The target is a DUF1508 domain-containing protein from a Gammaproteobacteria bacterium.

Target sequence: MAVFEMKKDDKGFRFVLKTDSGQVLANSEIYTNKSSAQNGIDSIKKNAVDPEQYEVAQRQDGKYFFSLKAKNHQPVAHSLQYRNEVAVNKGMALMQKVASEAEVIDRS

Starting nanobody, numbered sequentially along the chain: QVQLQESGGGLVQPGGSLRLSCAASGTISRLYLMGWYRQAPGKERELVASITGDDTTYYAESVEGRFTISRDNVKNTLYLQMNSLKPEDTAMYYCRDALRNSWGQGTQVTVSS

A model of the two together, with the target as the first chain:
């Protein structure tokens, strides 16, 4: 089980997708308004099941991360860093499993 | 470096079955997040089914109960078992490897009386 937790700070609105254990699966872009952040959450729920919308990248330090994109190719979520290929694939599998049913907790 | 090749398409009557294969070749250790997509003439490509590295599956509503996605990591091959085929299943079918950002060339499925 996971939740989207939305916050606002001096740079704008953002959210994280967290598991019940507190593991952060994904971070959002920064949005200027709450409605745009909500649209970002909706886009994640819609696209998380679709392998085409994921992109895996490797950092210069060798660690992996994934991004989830909307159909218009805009990034809507970025994962934390993973040590290796197995770990990033487990992260994507968990994202696909939990994102569509996750509720939103608005702490903005 | 990684090539995906679909096979198993063909002409079949309504109610029939086909099994599509997507063989991965090149330097790979195993398959993870994979998907089957289809594109009918004049339409946008759509997701048909996906499978994660831990075997969690997703199916489009239009195919749920009729299609089954599976993977064989010994052969590095993705499958789509298609039962109870309908004319609206007619399309070019493609497989995708999300980790490697790779697509196959497609295999044609035609369901016609």
């Amino acid at each position: 089980m996971a939740v989207f937790e939305m916050k606002k700070d001096d740079k704008g609105f953002r959210f994280v997708l967290k598991t019940d254990s507190g593991q952060v699966l994904a971070n959002s872009e920064i949005y200027t308004n709450k409605s745009s952040a909500q649209n970002g959450i909706d886009s994640i729920k819609k696209n998380a099941v679709d392998p085409e919308q994921y992109e895996v990248a490797q950092r210069q330090d060798g660690k992996y991360f994934f991004s989830l994109k909307a159909k218009n190719h805009q990034p809507v979520a970025h994962s934390l860093q993973y040590r290796n290929e197995v770990a990033v694939n487990k992260g994507m599998a968990l994202m696909q499993k939990v994102a569509s049913e996750a509720e939103v907790i608005d702490r903005s | 470096q990684v090539q995906l090749q679909e096979s198993g398409g063909g002409l079949v009557q309504p109610g029939g079955s086909l099994r599509l294969s997507c063989a991965a070749s090149g330097t790979i250790s195993r398959l993870y997040l994979m998907g089957w997509y289809r594109q009918a003439p004049g339409k946008e490509r759509e997701l048909v089914a996906s499978i994660t590295g831990d075997d969690t599956t997703y199916y489009a509503e239009s195919v749920e109960g009729r299609f089954t996605i599976s993977r064989d990591n010994v052969k590095n091959t993705l499958y789509l078992q298609m039962n109870s085929l309908k004319p609206e299943d007619t399309a070019m079918y493609y497989c995708r490897d999300a980790l490697r950002n790779s697509w196959g060339q497609g295999t044609q499925v035609t369901v016609s009386s």

All structures and binding outcomes here are computational estimates, and none has been measured.

The first variant makes the substitution Asp54Glu in the binder's CDR2, where the aspartate only grazes the target's Ala93. Should the binder carry Asp54Glu, its predicted affinity for the target will rise. The glutamate rests against Ala93, probably because its extra methylene reaches the target helix while keeping the same charge. This variant becomes the reference, the best design so far, on which further substitutions are made.

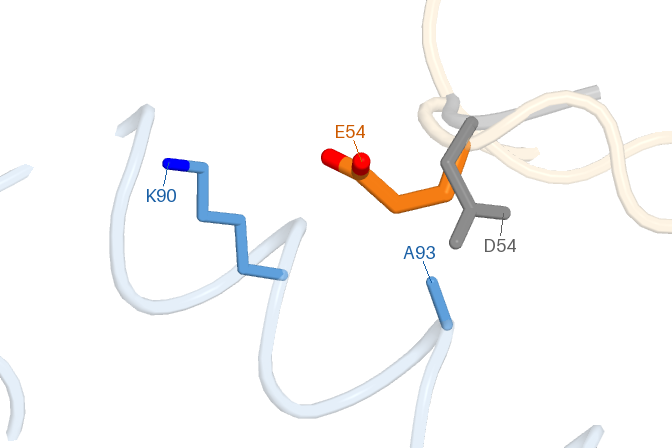
Asp54Glu beside the target's Lys90 and Ala93, with the old side chain gray, the new one orange and target residues blue. Dashes in these pictures mark polar contacts in a single prediction; the text follows the consensus of the predictions, so the two can differ.

Next, Glu54Met alters that Ala93 contact, while Leu99Val changes a CDR3 leucine lying against the target's Val56, Glu85 and Asn89. For this variant, predicted affinity relative to the reference falls sharply. No reliable binding pose emerges. Valine may be too short to span the leucine's patch, though the lost charge at 54 could also matter. The reference stays.

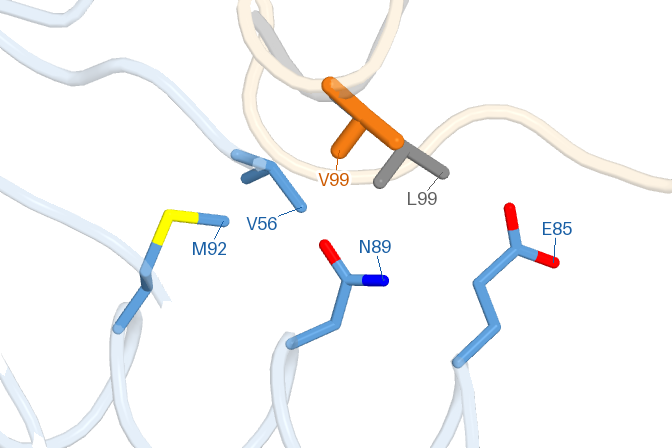
Leu99Val with the target's Val56, Glu85, Asn89 and Met92.

Tyr32Ile replaces a CDR1 ring that leans on the target's Glu85 and Asn89. The modelled complex binds far less tightly than the reference. The binder can no longer be placed with confidence, which suggests that a branched aliphatic group is a poor stand-in for tyrosine on this polar stretch of helix. Tyr32 is kept.

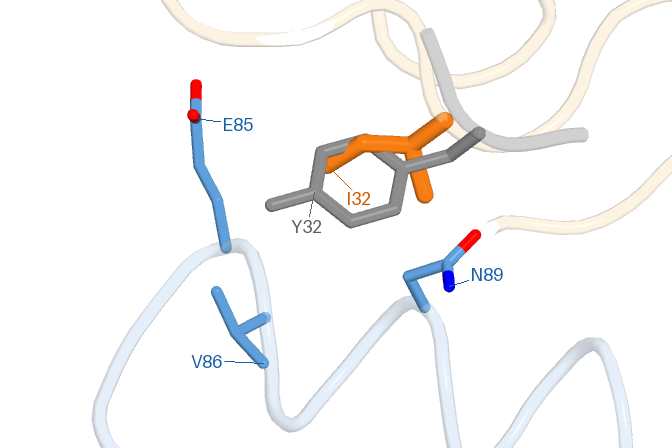
Tyr32Ile with the target's Glu85, Val86 and Asn89.

Ser50Ala removes a CDR2 hydroxyl from a residue that touches the target's Pro51 and hydrogen-bonds to its Gln96. With this substitution, the binder's predicted affinity holds roughly steady. Alanine keeps the Pro51 contact without the hydrogen bond, so small size may matter more here than polarity. The reference retains serine.

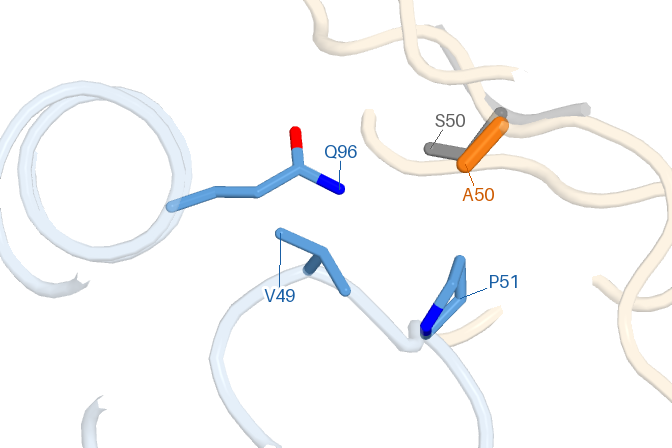
Ser50Ala with the target's Val49, Pro51 and Gln96.

Leu33Ile, Glu54Asp and Leu99Phe come together. In the reference, CDR1's Leu33 sits against the target's Pro51, Tyr54 and Met92, Glu54 against Ala93, and Leu99 against Val56, Glu85 and Asn89. For this variant, computed affinity falls. Phe99 adds the target's Tyr64 and Tyr32 gains a hydrogen bond to Glu85, but Ile33 loses Tyr54, Asp54 has no stable partner, and the binder's Thr52 leaves Gln96. The losses apparently outweigh the gains, and none of the three is carried forward.

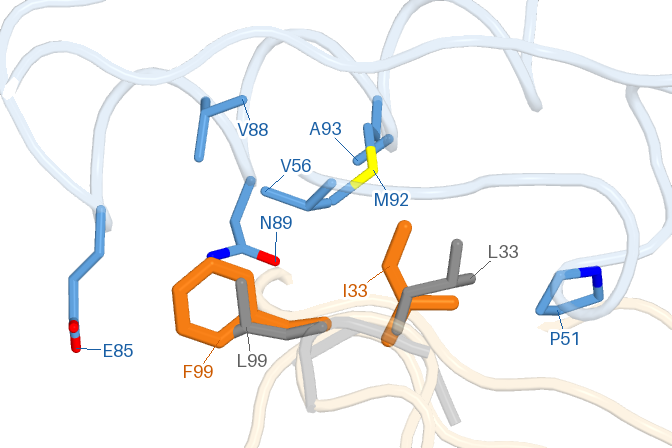
Leu99Phe and Leu33Ile among the target's Pro51, Val56, Glu85, Val88, Asn89 and Met92.

Tyr32Phe and Leu99Tyr alter two residues that both touch the target's Glu85 and Asn89, while Thr56Ile changes a CDR2 residue that brushes its Lys97. The complex is predicted to bind much less tightly than the reference. Phe32 adds the target's Val86 and Tyr99 hydrogen-bonds to Glu85, while Ile56 makes no lasting contact and the binder's Leu33 loses Met92. These modest shifts do not explain so large a drop. The reference is unchanged.

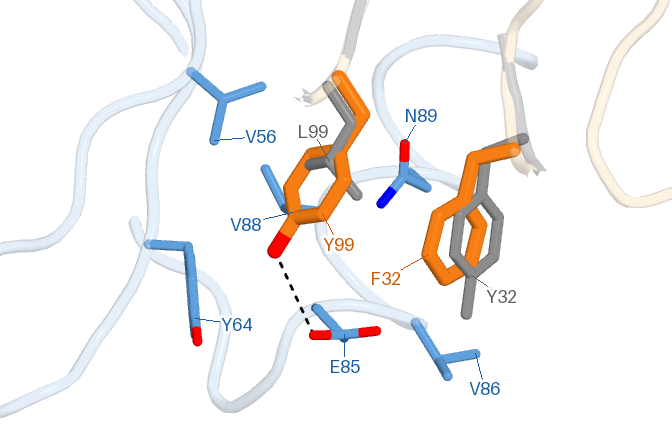
Leu99Tyr and Tyr32Phe with the target's Val56, Tyr64, Glu85, Val86 and Asn89.

Ser29Asn and Gly35Leu change CDR1 residues that just reach the target's Glu85 and Pro51, respectively, and Tyr58Asn replaces a CDR2 ring resting on its Val49. Should the binder carry all three, its expected affinity will fall steeply. No dependable pose is found. Leucine may crowd a space that suits glycine, or asparagine may leave Val49 uncovered, but the effects cannot be separated. All three are dropped.

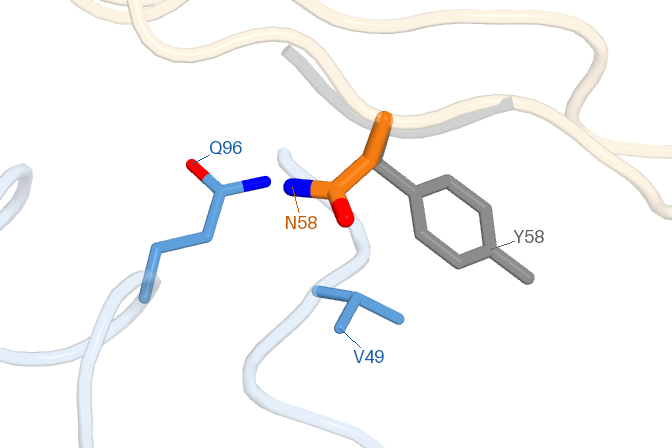
Tyr58Asn, overlaid on the reference pose, with the target's Val49 and Gln96.

Ser29Pro, Tyr58Ser and Leu99Pro change the binder's light touch on Glu85, its cover for Val49, and its contact with Val56, Glu85 and Asn89. For this variant, predicted affinity falls far below that of the reference. The model settles on no convincing complex. Proline restricts the backbone and removes an amide hydrogen, so either loop could be distorted, and two sizable contact residues shrink as well. The reference stands.

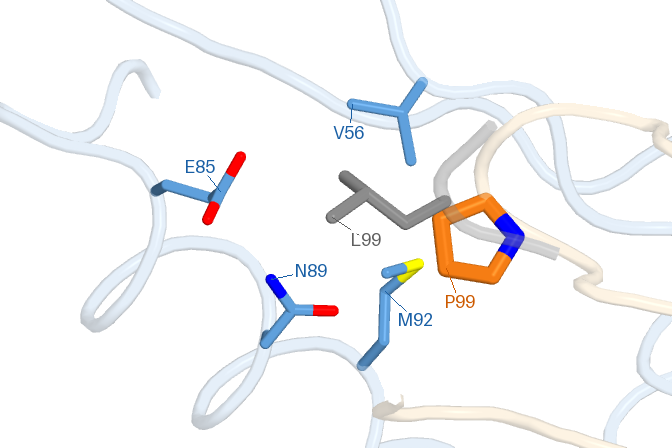
Leu99Pro, overlaid on the reference pose, with the target's Val56, Glu85, Asn89 and Met92.

Tyr32Asn puts a small amide in place of the binder's ring on Glu85 and Asn89. The modelled complex binds less tightly than the reference. Asn32 keeps only Asn89, and other contacts shift: the binder's Leu33 and Ala98 gain Gln96 and Met92, while its Leu47 and Glu54 lose Pro51 and Ala93. The decline is milder than with isoleucine, so polarity may help here without making up for the ring's reach. Tyrosine remains.

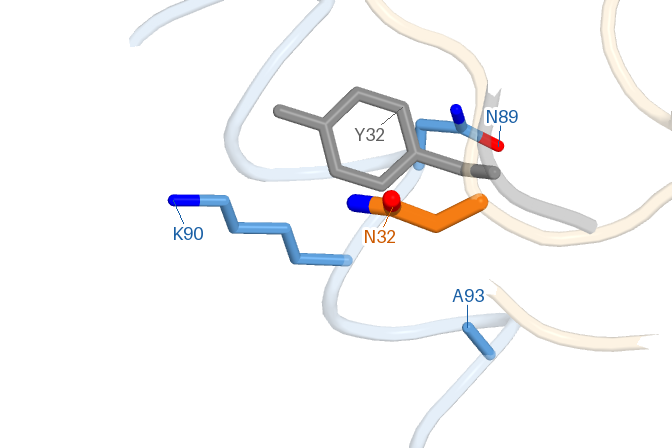
Tyr32Asn with the target's Asn89, Lys90 and Ala93, the reference binder overlaid on the variant's pose.

Thr52Asn and Gly53Ser alter neighbors in CDR2, where the threonine lies against the target's Ala93 and Gln96 and the glycine has no steady contact. Should the binder carry this pair, its predicted affinity will rise. Asn52 keeps Ala93 and hydrogen-bonds to Gln96, while Ser53 nestles against Asn89 and bonds to its backbone. Elsewhere, the binder's Tyr32 gains Val86 and its Arg96 bonds to the Pro51 backbone, although Leu33 loses Tyr54, Ser50 its bond to Gln96, and Glu54 its hold on Ala93. Short polar groups seem well matched to this helix, though neither can be credited alone. This variant is the new reference.

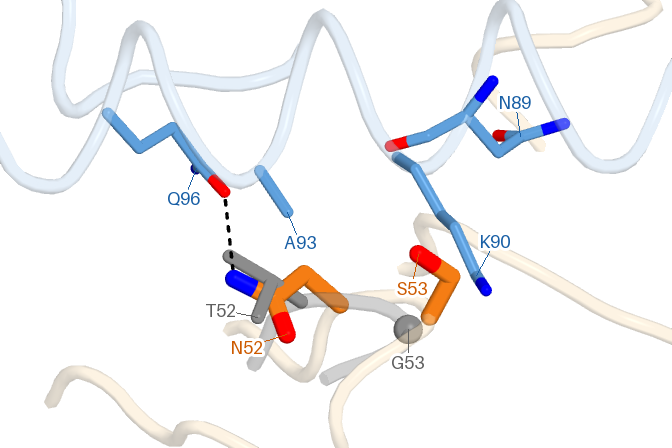
Thr52Asn and Gly53Ser with the target's Asn89, Lys90, Ala93 and Gln96.

Asn52Val, Arg96Asn and Leu99Trp follow. The binder's Asn52 touches Ala93 and bonds to Gln96, its CDR3 Arg96 lies along the target's Glu52 and bonds to the Pro51 backbone, and Leu99 meets Val56 and Glu85. For this variant, computed affinity falls heavily. No credible pose results. Valine cannot form the side-chain hydrogen bond, asparagine removes a positive charge near a glutamate, and tryptophan may be too bulky; any of these could contribute. The reference is retained.

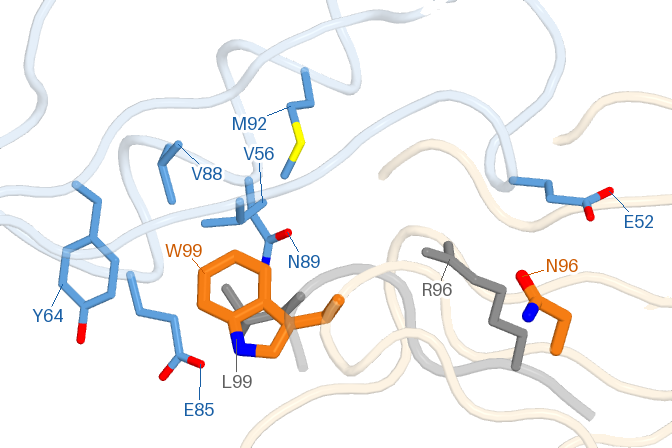
Leu99Trp and Arg96Asn with the target's Glu52, Val56, Tyr64, Glu85 and Met92.

Ser50Asn and Ser53Asn enlarge two binder serines, the first touching the target's Pro51 and the second bonded to the backbone of its Asn89. The complex is predicted to bind far less tightly than the reference. Its arrangement becomes uncertain. Both positions remain polar, so the likelier difficulty is fitting a larger group at one or both. The serines stay.

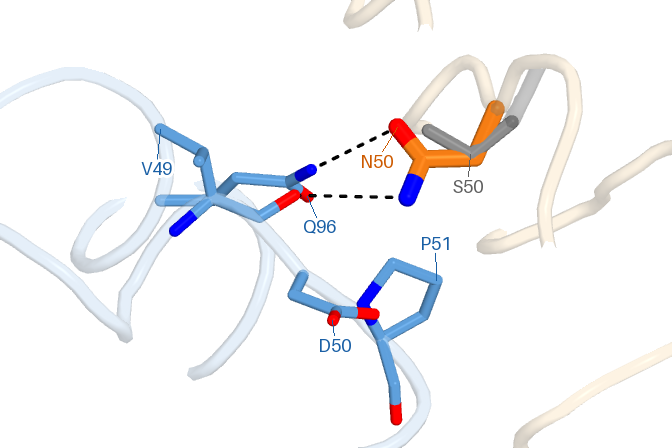
Ser50Asn with the target's Val49, Asp50, Pro51 and Gln96.

Asn52Ile changes the binder's contact with Ala93 and Gln96, and Ala98Lys lengthens a CDR3 residue that skims the target's Pro51 and Val56. Should the binder carry both, its expected affinity will drop sharply. No trustworthy pose is obtained. Like valine, isoleucine offers Gln96 no polar partner, and lysine may force a charge into a cramped, nonpolar spot. Neither is adopted.

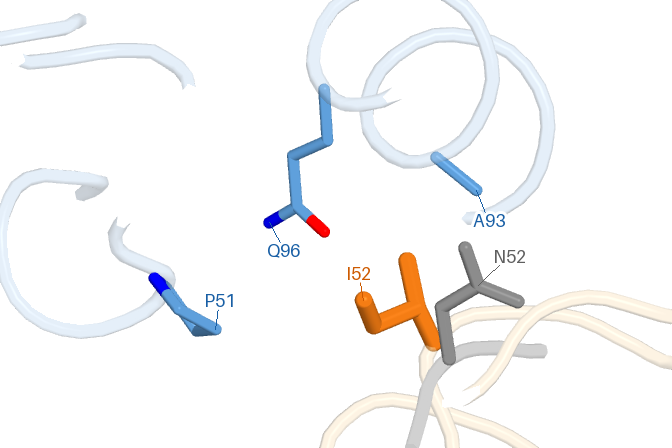
Asn52Ile with the target's Pro51, Ala93 and Gln96.

Ser53Glu replaces the binder's link to the Asn89 backbone, and Leu99Ser shortens the residue covering the target's Val56 and Glu85. For this variant, predicted affinity relative to the reference falls a long way. Glu53 touches Asn89 and Lys90 but lacks the backbone bond, and Ser99 trades its packing for a hydrogen bond to Asn89. The binder's Leu33 gains Tyr54 and Gln96, and its Ala98 settles on Pro51, yet these gains seem unable to offset the two losses. The reference holds.

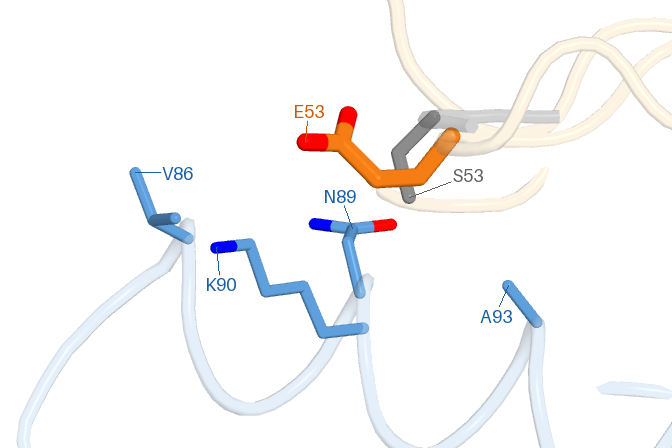
Ser53Glu with the target's Val86, Asn89, Lys90 and Ala93.

Arg30Ser changes a CDR1 residue with no stable target contact, while Leu33Phe and Leu99Phe replace leucines touching the target's Pro51 and Met92, and its Val56 and Glu85, respectively. The modelled complex binds more tightly than the reference. Ser30 also makes no steady contact, but Phe33 adds the target's Tyr54 and Gln96, and Phe99 adds Tyr64, Val88 and Asn89. The binder's Tyr32 and Ser50 bond to Glu85 and Gln96, and Glu54 regains Ala93, while Arg96 loses its backbone bond. The rings probably fill these largely hydrophobic patches more completely. Phe99 also appeared in an earlier variant predicted to be weaker, so its value may depend on the accompanying residues. All three substitutions enter the reference.

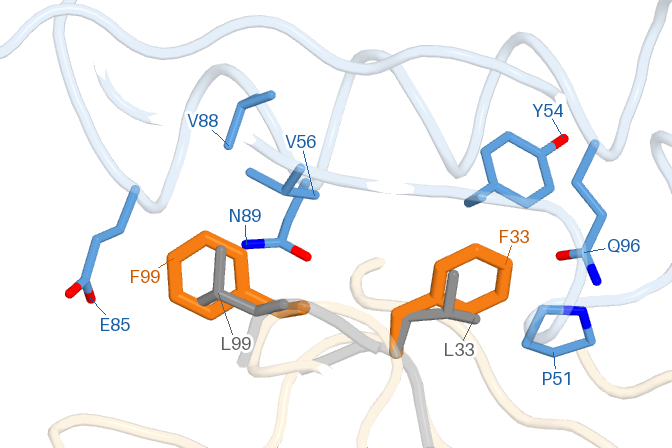
Leu99Phe and Leu33Phe with the target's Pro51, Tyr54, Val56, Glu85, Val88, Asn89 and Gln96.

Ser50Ile alters the binder's contact with Pro51 and its bond to Gln96, and Glu54Trp replaces a residue now resting on the target's Lys90 and Ala93. Should the binder carry these, its predicted affinity will fall markedly. Ile50 touches Val49 and Pro51 without the hydrogen bond, and Trp54 leaves Lys90 to lie on Ala93, Leu94 and Lys97. The binder's Arg96 and Asn101 gain bonds to the target's backbone, while its Leu47 loses Pro51. Since alanine at 50 was tolerated, added bulk or the missing acid near Lys90 is a likelier cause than the lost hydroxyl. Both are discarded.

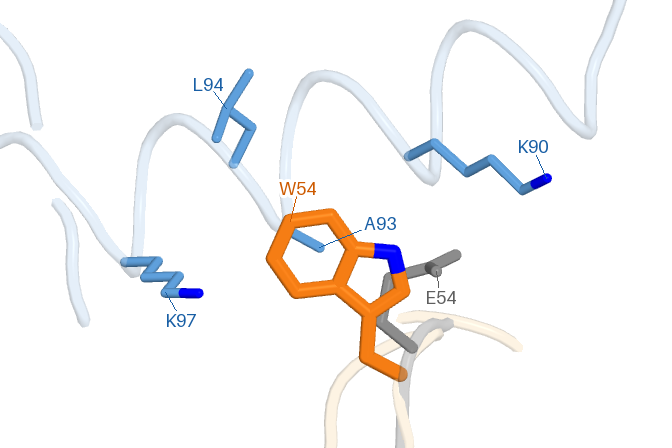
Glu54Trp with the target's Lys90, Ala93, Leu94 and Lys97.

Ser29Arg replaces a binder serine now hydrogen-bonded to the target's Glu85, and Ser50Arg replaces the one beside its Pro51 and Gln96. For this variant, computed affinity falls greatly. The binder finds no well-defined placement. Arginine could in principle pair with Glu85, but at 50 it is probably too large, in keeping with the asparagine and isoleucine variants. The reference is unchanged.

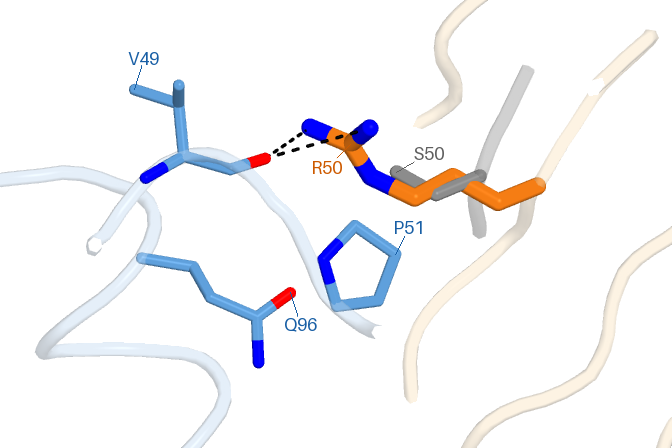
Ser50Arg with the target's Val49, Pro51 and Gln96.

The best design overall carries Arg30Ser, Leu33Phe, Thr52Asn, Gly53Ser, Asp54Glu and Leu99Phe. It has a confidently modelled interface and is predicted to bind far more tightly than the starting nanobody.

Final sequence: QVQLQESGGGLVQPGGSLRLSCAASGTISSLYFMGWYRQAPGKERELVASINSEDTTYYAESVEGRFTISRDNVKNTLYLQMNSLKPEDTAMYYCRDAFRNSWGQGTQVTVSS

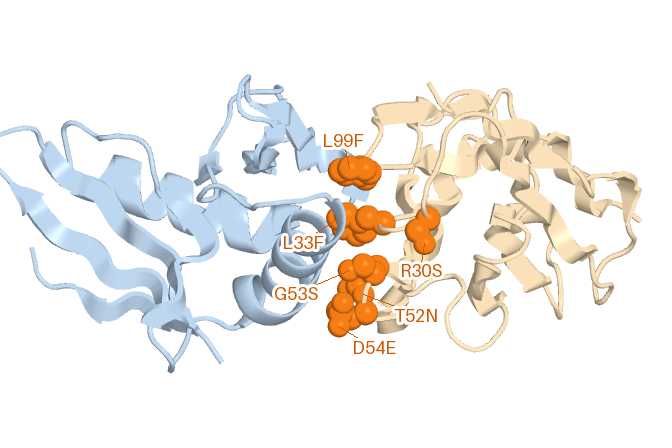
The whole final complex, with the target pale blue, the binder pale orange and side chains that differ from the start as orange spheres.

Against this target, the predictions favor aromatic side chains at three binder positions: Phe33 over the target's Pro51, Tyr54 and Met92, Phe99 over its Val56, Tyr64 and Val88, and Tyr32 along its Glu85, Val86 and Asn89. In CDR2 they favor a small residue at 50, Asn52 bonding to the target's Gln96, Ser53 bonding to its Asn89 backbone, and Glu54 reaching its Lys90 and Ala93, with Tyr58 covering its Val49. The binder's framework also takes part, though it is never varied: Tyr37 hydrogen-bonds to the target's Asp50, Arg45 forms a salt bridge with its Glu52, Leu47 covers its Pro51, and Trp103 joins CDR3's Arg96 against its Glu52.

The predictions argue most directly against replacing the binder's Tyr32. With less certainty, because these substitutions come in combinations, they disfavor larger residues at binder positions 50 and 53, purely hydrophobic ones at 52 and 54, smaller ones at 58, and anything shorter than leucine or bulkier than phenylalanine at 99.